# Mutating a minibinder against a Xenorhabdus inclusion body protein

Target sequence: MPIVGPKIIDILIVVKVEDIVNKYGGLFSQHINIPTPINDYNKYFHLFSEKGNVYSNEGTGDLVVRADKGSVLRWREVTLTKDALYSAALVKFESIPLHNKVAEEQLKDYFTALTVGHFDNYVPNVKTGSPLLVEIKEVESYFWETTVHKMPLPGTKRQLNYSLTFGIYKEGNFLGYIVMDPGVILDNSINV

Starting binder: MKRFGIDEESLKILAEVFKNNYENGSVELAKELVRYYIRVRLGMEATDELVEELFEELKRYIQ

Structure prediction before any mutation:
Amino acid sequence: MPIVGPKIIDILIVVKVEDIVNKYGGLFSQHINIPTPINDYNKYFHLFSEKGNVYSNEGTGDLVVRADKGSVLRWREVTLTKDALYSAALVKFESIPLHNKVAEEQLKDYFTALTVGHFDNYVPNVKTGSPLLVEIKEVESYFWETTVHKMPLPGTKRQLNYSLTFGIYKEGNFLGYIVMDPGVILDNSINV
Amino acid sequence: MKRFGIDEESLKILAEVFKNNYENGSVELAKELVRYYIRVRLGMEATDELVEELFEELKRYIQ
Repeated sequence: MPIVGPKIIDILIVVKVEDIVNKYGGLFSQHINIPTPINDYNKYFHLFSEKGNVYSNEGTGDLVVRADKGSVLRWREVTLTKDALYSAALVKFESIPLHNKVAEEQLKDYFTALTVGHFDNYVPNVKTGSPLLVEIKEVESYFWETTVHKMPLPGTKRQLNYSLTFGIYKEGNFLGYIVMDPGVILDNSINV
Repeated sequence: MKRFGIDEESLKILAEVFKNNYENGSVELAKELVRYYIRVRLGMEATDELVEELFEELKRYIQ
């Protein structure tokens, strides 16, 4: 039974890194806390989740997923680039705080500390041949995960926005940090 | 800067990133950075008026 108590919500982030580099000329911030915002991020970020997890806007940078108490959210990325020239690493999550005002609720109010997990993937590789040959490669991958530890009051729902910061690399050399802001919804409105 | 409440250390970092975007990029890139900073780091509504105000203050600061 793969659902060990809670629902697992996988979010795949497709990043068109080469297009971003071409648009911004590599003018990326070297400071993780002031990353370069991607102003047309919907052109470059496409987020997906499994059937039933999507609240709205799948395939865009504005994907909103639906989660419950105990749900485990996991983010991983894949990069679109010619010849694997560029890559991205998801390096930071944060809520959007209010300075010098009554604080809005933050990601940490509802979610456990985000941590990096690792899994072995079994990836098919098709080799030239007659007939074609398929080799299975075991490749270690990472994801960021968190657990919903609190839900809004019964009969209510809450949309929480967060920032995803990526490190951008060219052939393994760090170019800088970029950021985009998706959302998640915690919906406790279902009653029986 | 008084309206925004940005401390000296943070201002130096913001100005460094701003200067690079403004001088080596474009006004658009620099304003998007300012909008992000207001919304995310300052936690304020990033109206066009506030974006323009901070943008002009940063221009003066890096001169």

All structures here are predicted, and the outcomes are computed from them rather than measured.

## Tyrosine 37 to asparagine

Problem: What follows from mutating tyrosine 37 to asparagine in the binder's second helix?

Solution: Predicted stability is about the same, so the starting binder remains the working design. Tyr37 rests against target Ile34, which asparagine hardly reaches, and binder Tyr36 loses contact with target Pro35. The ring at position 37 appears dispensable.

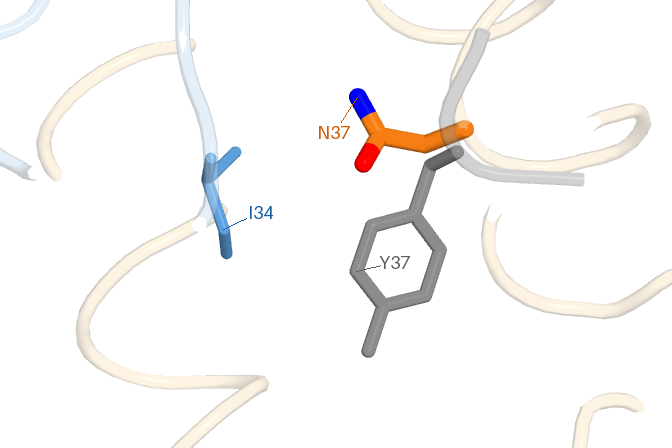
Tyrosine 37 (gray) to asparagine (orange), beside target Ile34 (blue). Here and below, any dashes link polar atoms that lie close in one sampled model; a bond that most other predictions lack is treated as absent in the text.

## Isoleucine 13 to glycine

Problem: Does changing isoleucine 13 to glycine in the first helix matter?

Solution: The modelled complex is about as stable as before, and Ile13 stays. Glycine only grazes target His31 and Ile34, where isoleucine packs, suggesting that this packing contributes little.

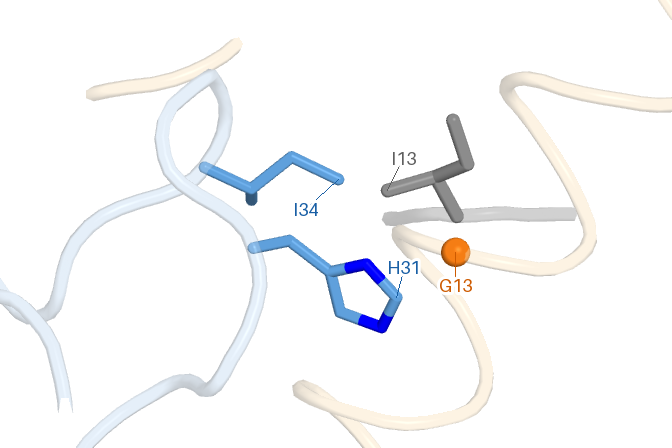
Isoleucine 13 to glycine, with target His31 and Ile34.

## Glutamate 45 to tyrosine

Problem: How does glutamate 45 to tyrosine, in the loop after the second helix, fare?

Solution: It is predicted to stabilize the complex greatly and joins the working design. Glutamate has no lasting target contact, whereas tyrosine lies against target His99, plausibly extending the interface with its broad ring.

Other shifts may contribute. Binder Asn20 gains a hydrogen bond to the backbone of target Gly26, and binder Leu29 and Glu32 replace Tyr36 against target Pro37.

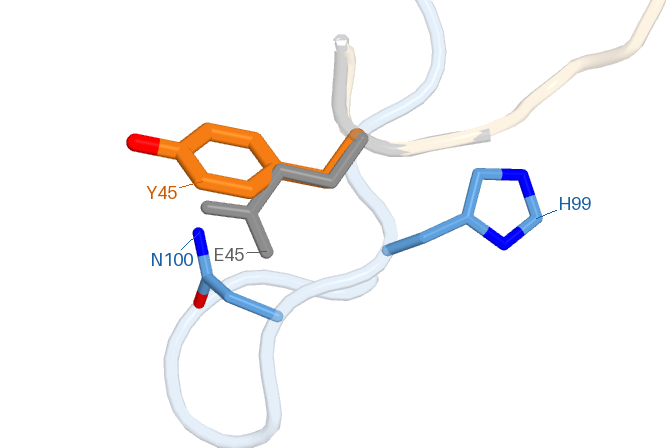
Glutamate 45 to tyrosine near target His99 and Asn100, with the old binder laid onto the new pose.

## Tyrosine 36 to tryptophan

Problem: What does tyrosine 36 to tryptophan do in the second helix?

Solution: Predicted stability hardly moves, and the mutation is set aside. Both rings cover target Pro35 and Val179. Tryptophan adds target Pro37 and hydrogen-bonds to target Asp181 instead of Glu94. Binder Leu29 and Glu32 lose some packing, perhaps offsetting the gains.

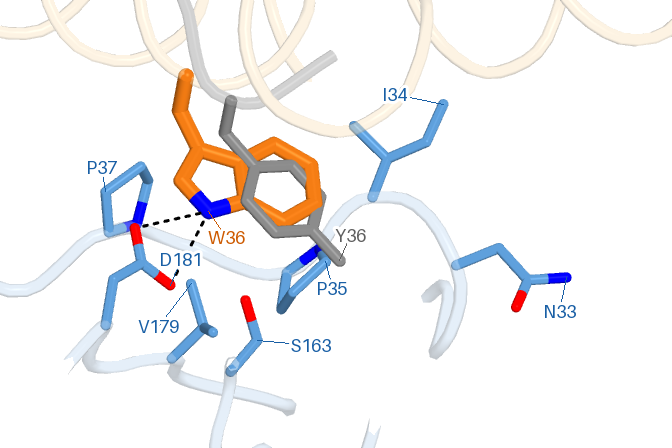
Tyrosine 36 to tryptophan, with target Pro35, Pro37, Val179 and Asp181.

## Isoleucine 13 to arginine, glycine 25 to proline, arginine 41 to asparagine, methionine 44 to isoleucine

Problem: How do these mutations across the first two helices and the following loop act together?

Solution: They are predicted to destabilize the complex severely, and none is kept. The binder cannot be placed reliably, so its new contacts are unknown. Asparagine cannot reproduce Arg41's salt bridge to target Glu94, and proline may distort the first helix, but neither effect is isolated.

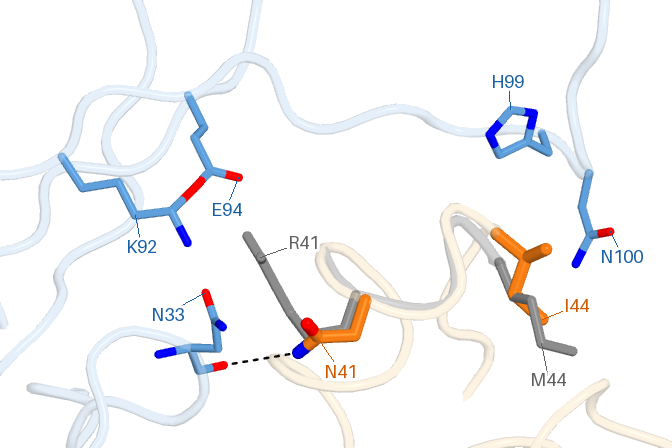
Arginine 41 to asparagine and methionine 44 to isoleucine, with target Asn33, Glu94 and His99.

## Tyrosine 36 to valine, arginine 41 to serine, glycine 43 to leucine, tyrosine 45 to asparagine

Problem: What comes of these changes to the second helix and adjoining loop?

Solution: Strong destabilization is predicted, so the working design stands. Valine gives up Tyr36's close packing and its hydrogen bond to target Glu94. Serine keeps the bond to target Asn33's backbone but loses the Glu94 salt bridge. Binder Asn45 still meets target His99, while Leu43 finds no steady partner. The losses at positions 36 and 41 may share responsibility.

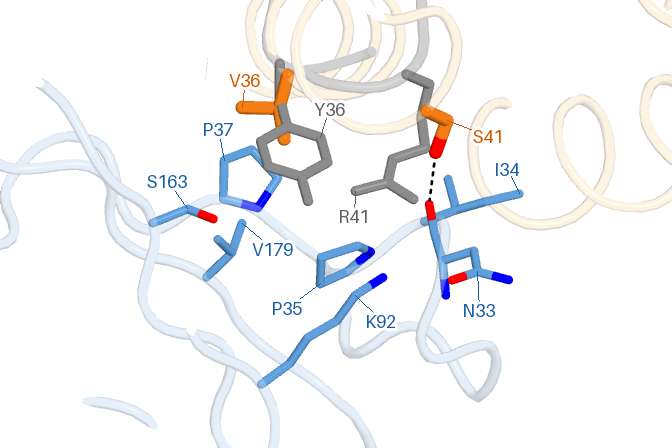
Tyrosine 36 to valine and arginine 41 to serine, with target Asn33, Pro35 and Val179.

## Leucine 14 to lysine, asparagine 21 to glutamine, asparagine 24 to phenylalanine, glycine 43 to phenylalanine

Problem: What happens when three first-helix mutations accompany one in the loop?

Solution: This design is predicted to destabilize the complex sharply and is discarded. No dependable pose emerges to explain why. Leu14 originally sits against target Ile34, while the other three residues only skim the target. A charge beside that hydrophobic side chain is one possible cause.

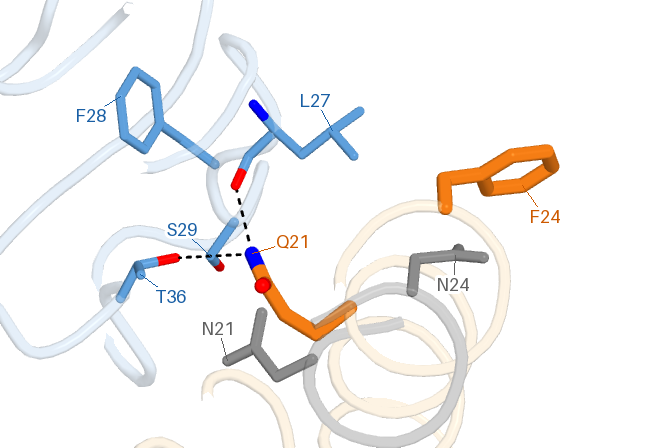
Asparagine 21 to glutamine and asparagine 24 to phenylalanine, near target Leu27 and Thr36.

## Arginine 41 to methionine

Problem: What is the effect of arginine 41 to methionine, late in the second helix?

Solution: The prediction is a destabilized complex, so Arg41 stays. Methionine still touches target Asn33, but loses the hydrogen bond to its backbone and the salt bridge to target Glu94. These polar contacts seem to outweigh any repulsion between arginine and nearby target Lys92.

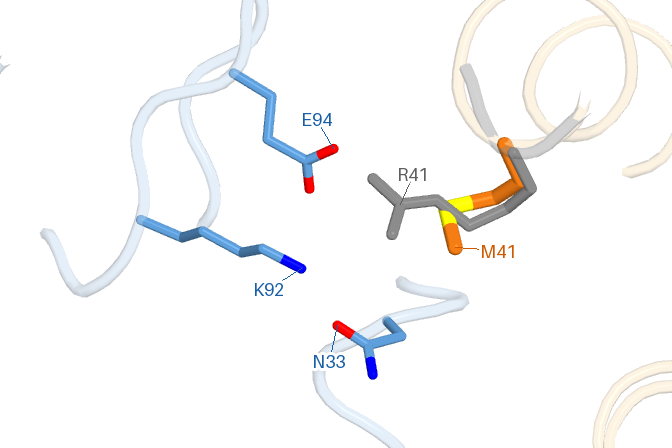
Arginine 41 to methionine, with target Asn33, Lys92 and Glu94.

## Arginine 39 to asparagine

Problem: How does the complex respond to arginine 39 to asparagine in the same binder helix?

Solution: It is destabilized in the prediction, and Arg39 is retained. Arginine lies along target Ile96 and forms a salt bridge with target Asp181. Asparagine holds neither contact, probably because it lacks both reach and charge.

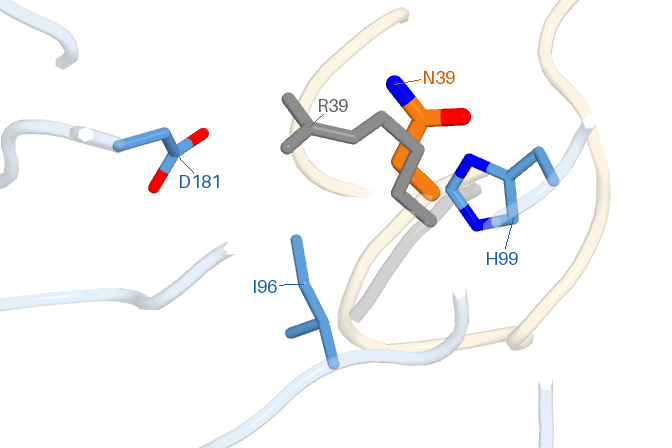
Arginine 39 to asparagine, with target Ile96 and Asp181.

## Leucine 33 to isoleucine

Problem: What results from leucine 33 to isoleucine, midway along the second helix?

Solution: The swap is predicted to destabilize the complex and is dropped. Leucine contacts target Ile34 and Pro37, but isoleucine keeps only Pro37. Binder Asn20 also loses its bond to target Gly26, although some packing is gained elsewhere. Branching nearer the backbone may shift how the helices sit.

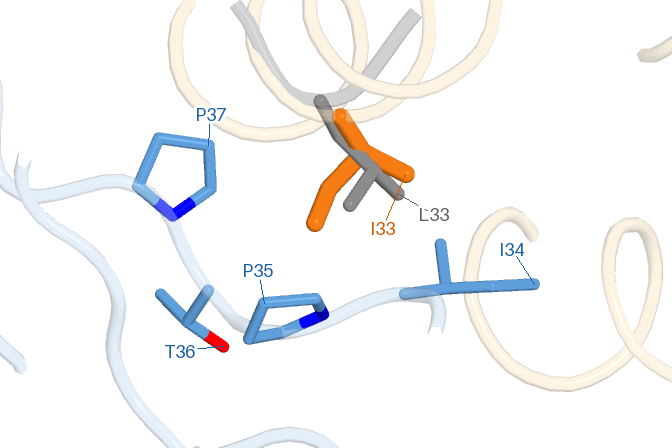
Leucine 33 to isoleucine, beside target Ile34 through Pro37.

## Leucine 29 to proline

Problem: Where does leucine 29 to proline, early in the second helix, lead?

Solution: A large destabilization is predicted, so Leu29 remains. Leucine nestles among target Tyr24, Leu27 and Pro37; with proline, the binder's placement becomes uncertain. Proline is shorter and lacks a backbone amide hydrogen, so it may disrupt both the packing and the helix.

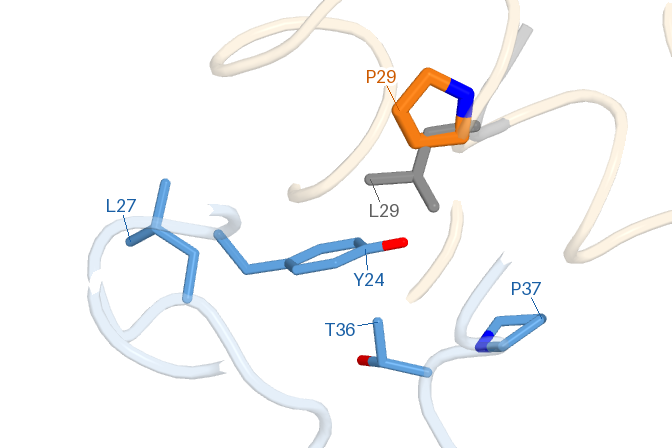
Leucine 29 to proline, with target Tyr24, Leu27 and Pro37.

## Isoleucine 13 to glutamate, glutamate 16 to arginine, tyrosine 36 to arginine, tyrosine 45 to aspartate

Problem: What do these charged replacements in the first two helices and loop do together?

Solution: Predicted stability is essentially unchanged, and none carries forward. Binder Glu13 keeps contact with target His31, Arg16 loses the hydrogen bond to it, and Asp45 leaves target His99. Binder Arg36 may compensate: it retains target Val179, forms a salt bridge with target Glu94 and hydrogen-bonds to target Ser163.

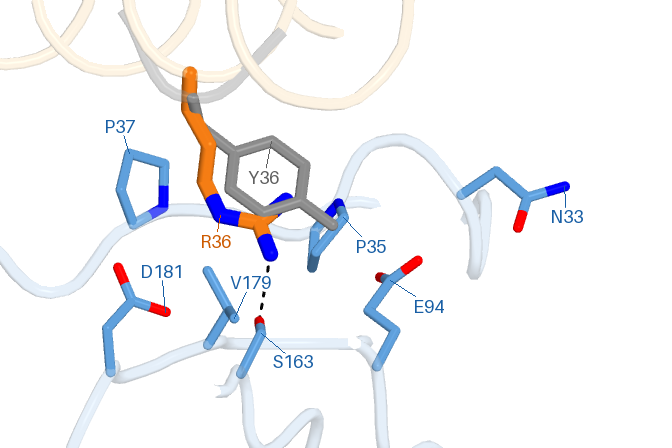
Tyrosine 36 to arginine, with target Glu94, Ser163 and Val179.

## Isoleucine 13 to lysine

Problem: How does isoleucine 13 to lysine in the first helix compare?

Solution: Lysine is predicted to stabilize the complex and enters the working design. It keeps isoleucine's contact with target His31 but not Ile34. Binder Leu33 also leaves Ile34, and binder Tyr36 loses its bond to target Glu94. These contacts do not explain the gain.

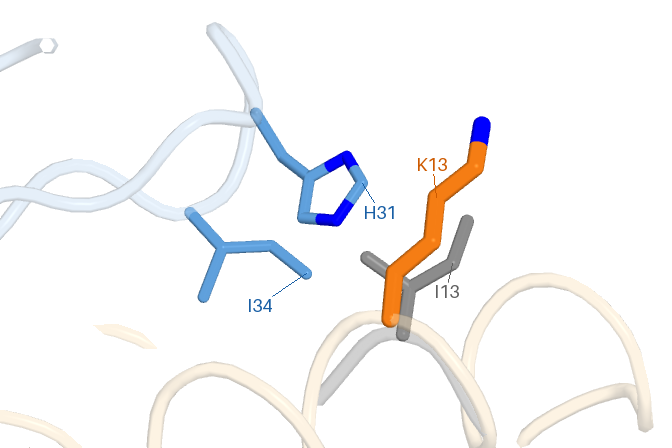
Isoleucine 13 to lysine, with target His31 and Ile34.

## Serine 10 to aspartate, asparagine 21 to isoleucine, tyrosine 36 to tryptophan, glutamate 56 to glutamine

Problem: What is the combined effect of these mutations across all three helices?

Solution: Together they are predicted to stabilize the complex, and all are kept. Trp36 preserves packing against target Pro35 and Val179 and adds a hydrogen bond to target Ser163. Before and after, binder positions 10 and 21 only brush the target, and 56 has no steady contact. Tryptophan alone makes little difference in the earlier design, so it cannot take sole credit.

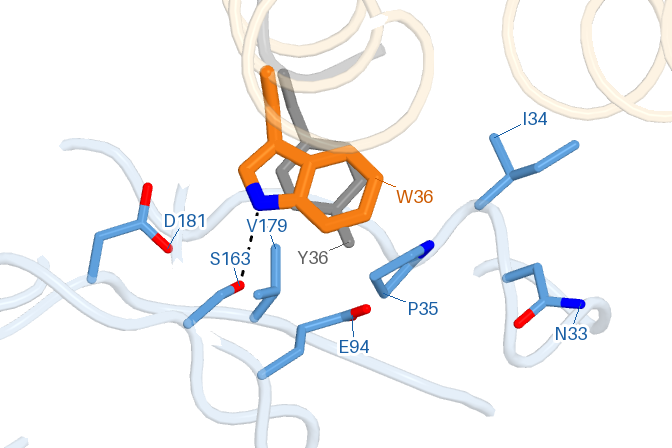
Tyrosine 36 to tryptophan, with target Pro35, Ser163 and Val179.

## Leucine 14 to valine

Problem: Does leucine 14 to valine in the first helix make a difference?

Solution: Computed stability stays about level, and Leu14 is retained. Both side chains rest on target Ile34, so a smaller hydrophobic residue seems sufficient.

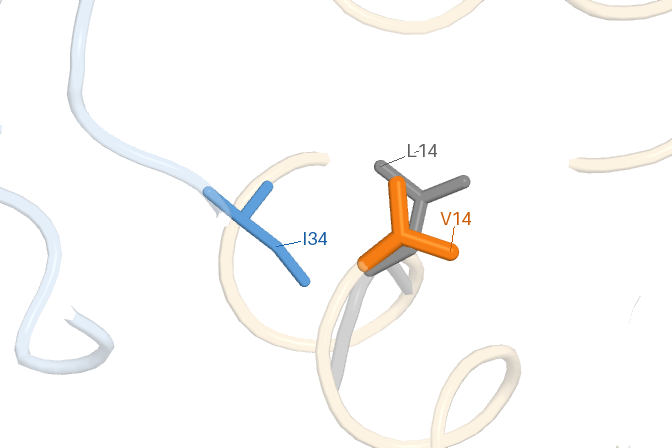
Leucine 14 to valine, beside target Ile34.

## What the predictions favor

The best design combines serine 10 to aspartate, isoleucine 13 to lysine, asparagine 21 to isoleucine, tyrosine 36 to tryptophan, glutamate 45 to tyrosine and glutamate 56 to glutamine. Its confidently modelled complex is predicted to be far more stable than the starting one.

Final binder: MKRFGIDEEDLKKLAEVFKNIYENGSVELAKELVRWYIRVRLGMYATDELVEELFQELKRYIQ

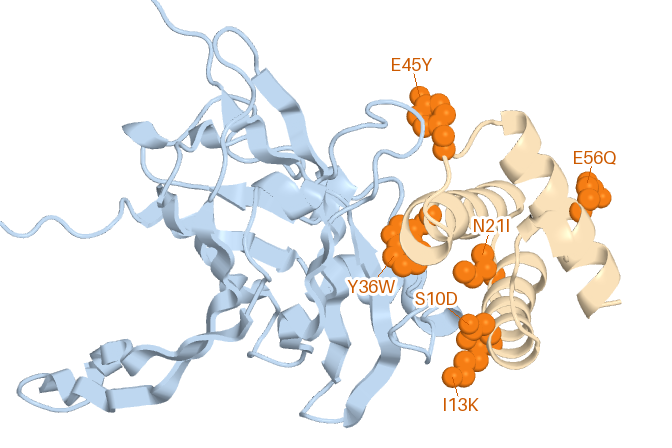
The final complex, with the target pale blue, the binder pale orange and mutated side chains as orange spheres.

The binder's second helix carries most of the interface. The predictions favor arginines at 39 and 41, reaching target Asp181 and Glu94, and leucines at 29 and 33, around target Pro37. Position 36 accommodates a large side chain that covers target Val179 and donates a hydrogen bond. In the loop, tyrosine is strongly favored over glutamate at 45, near target His99 and Asn100.

In the first helix, the predictions prefer lysine to isoleucine at 13 and accept leucine or valine at 14. They disfavor proline at 29, isoleucine at 33, and the uncharged replacements tried at 39 and 41.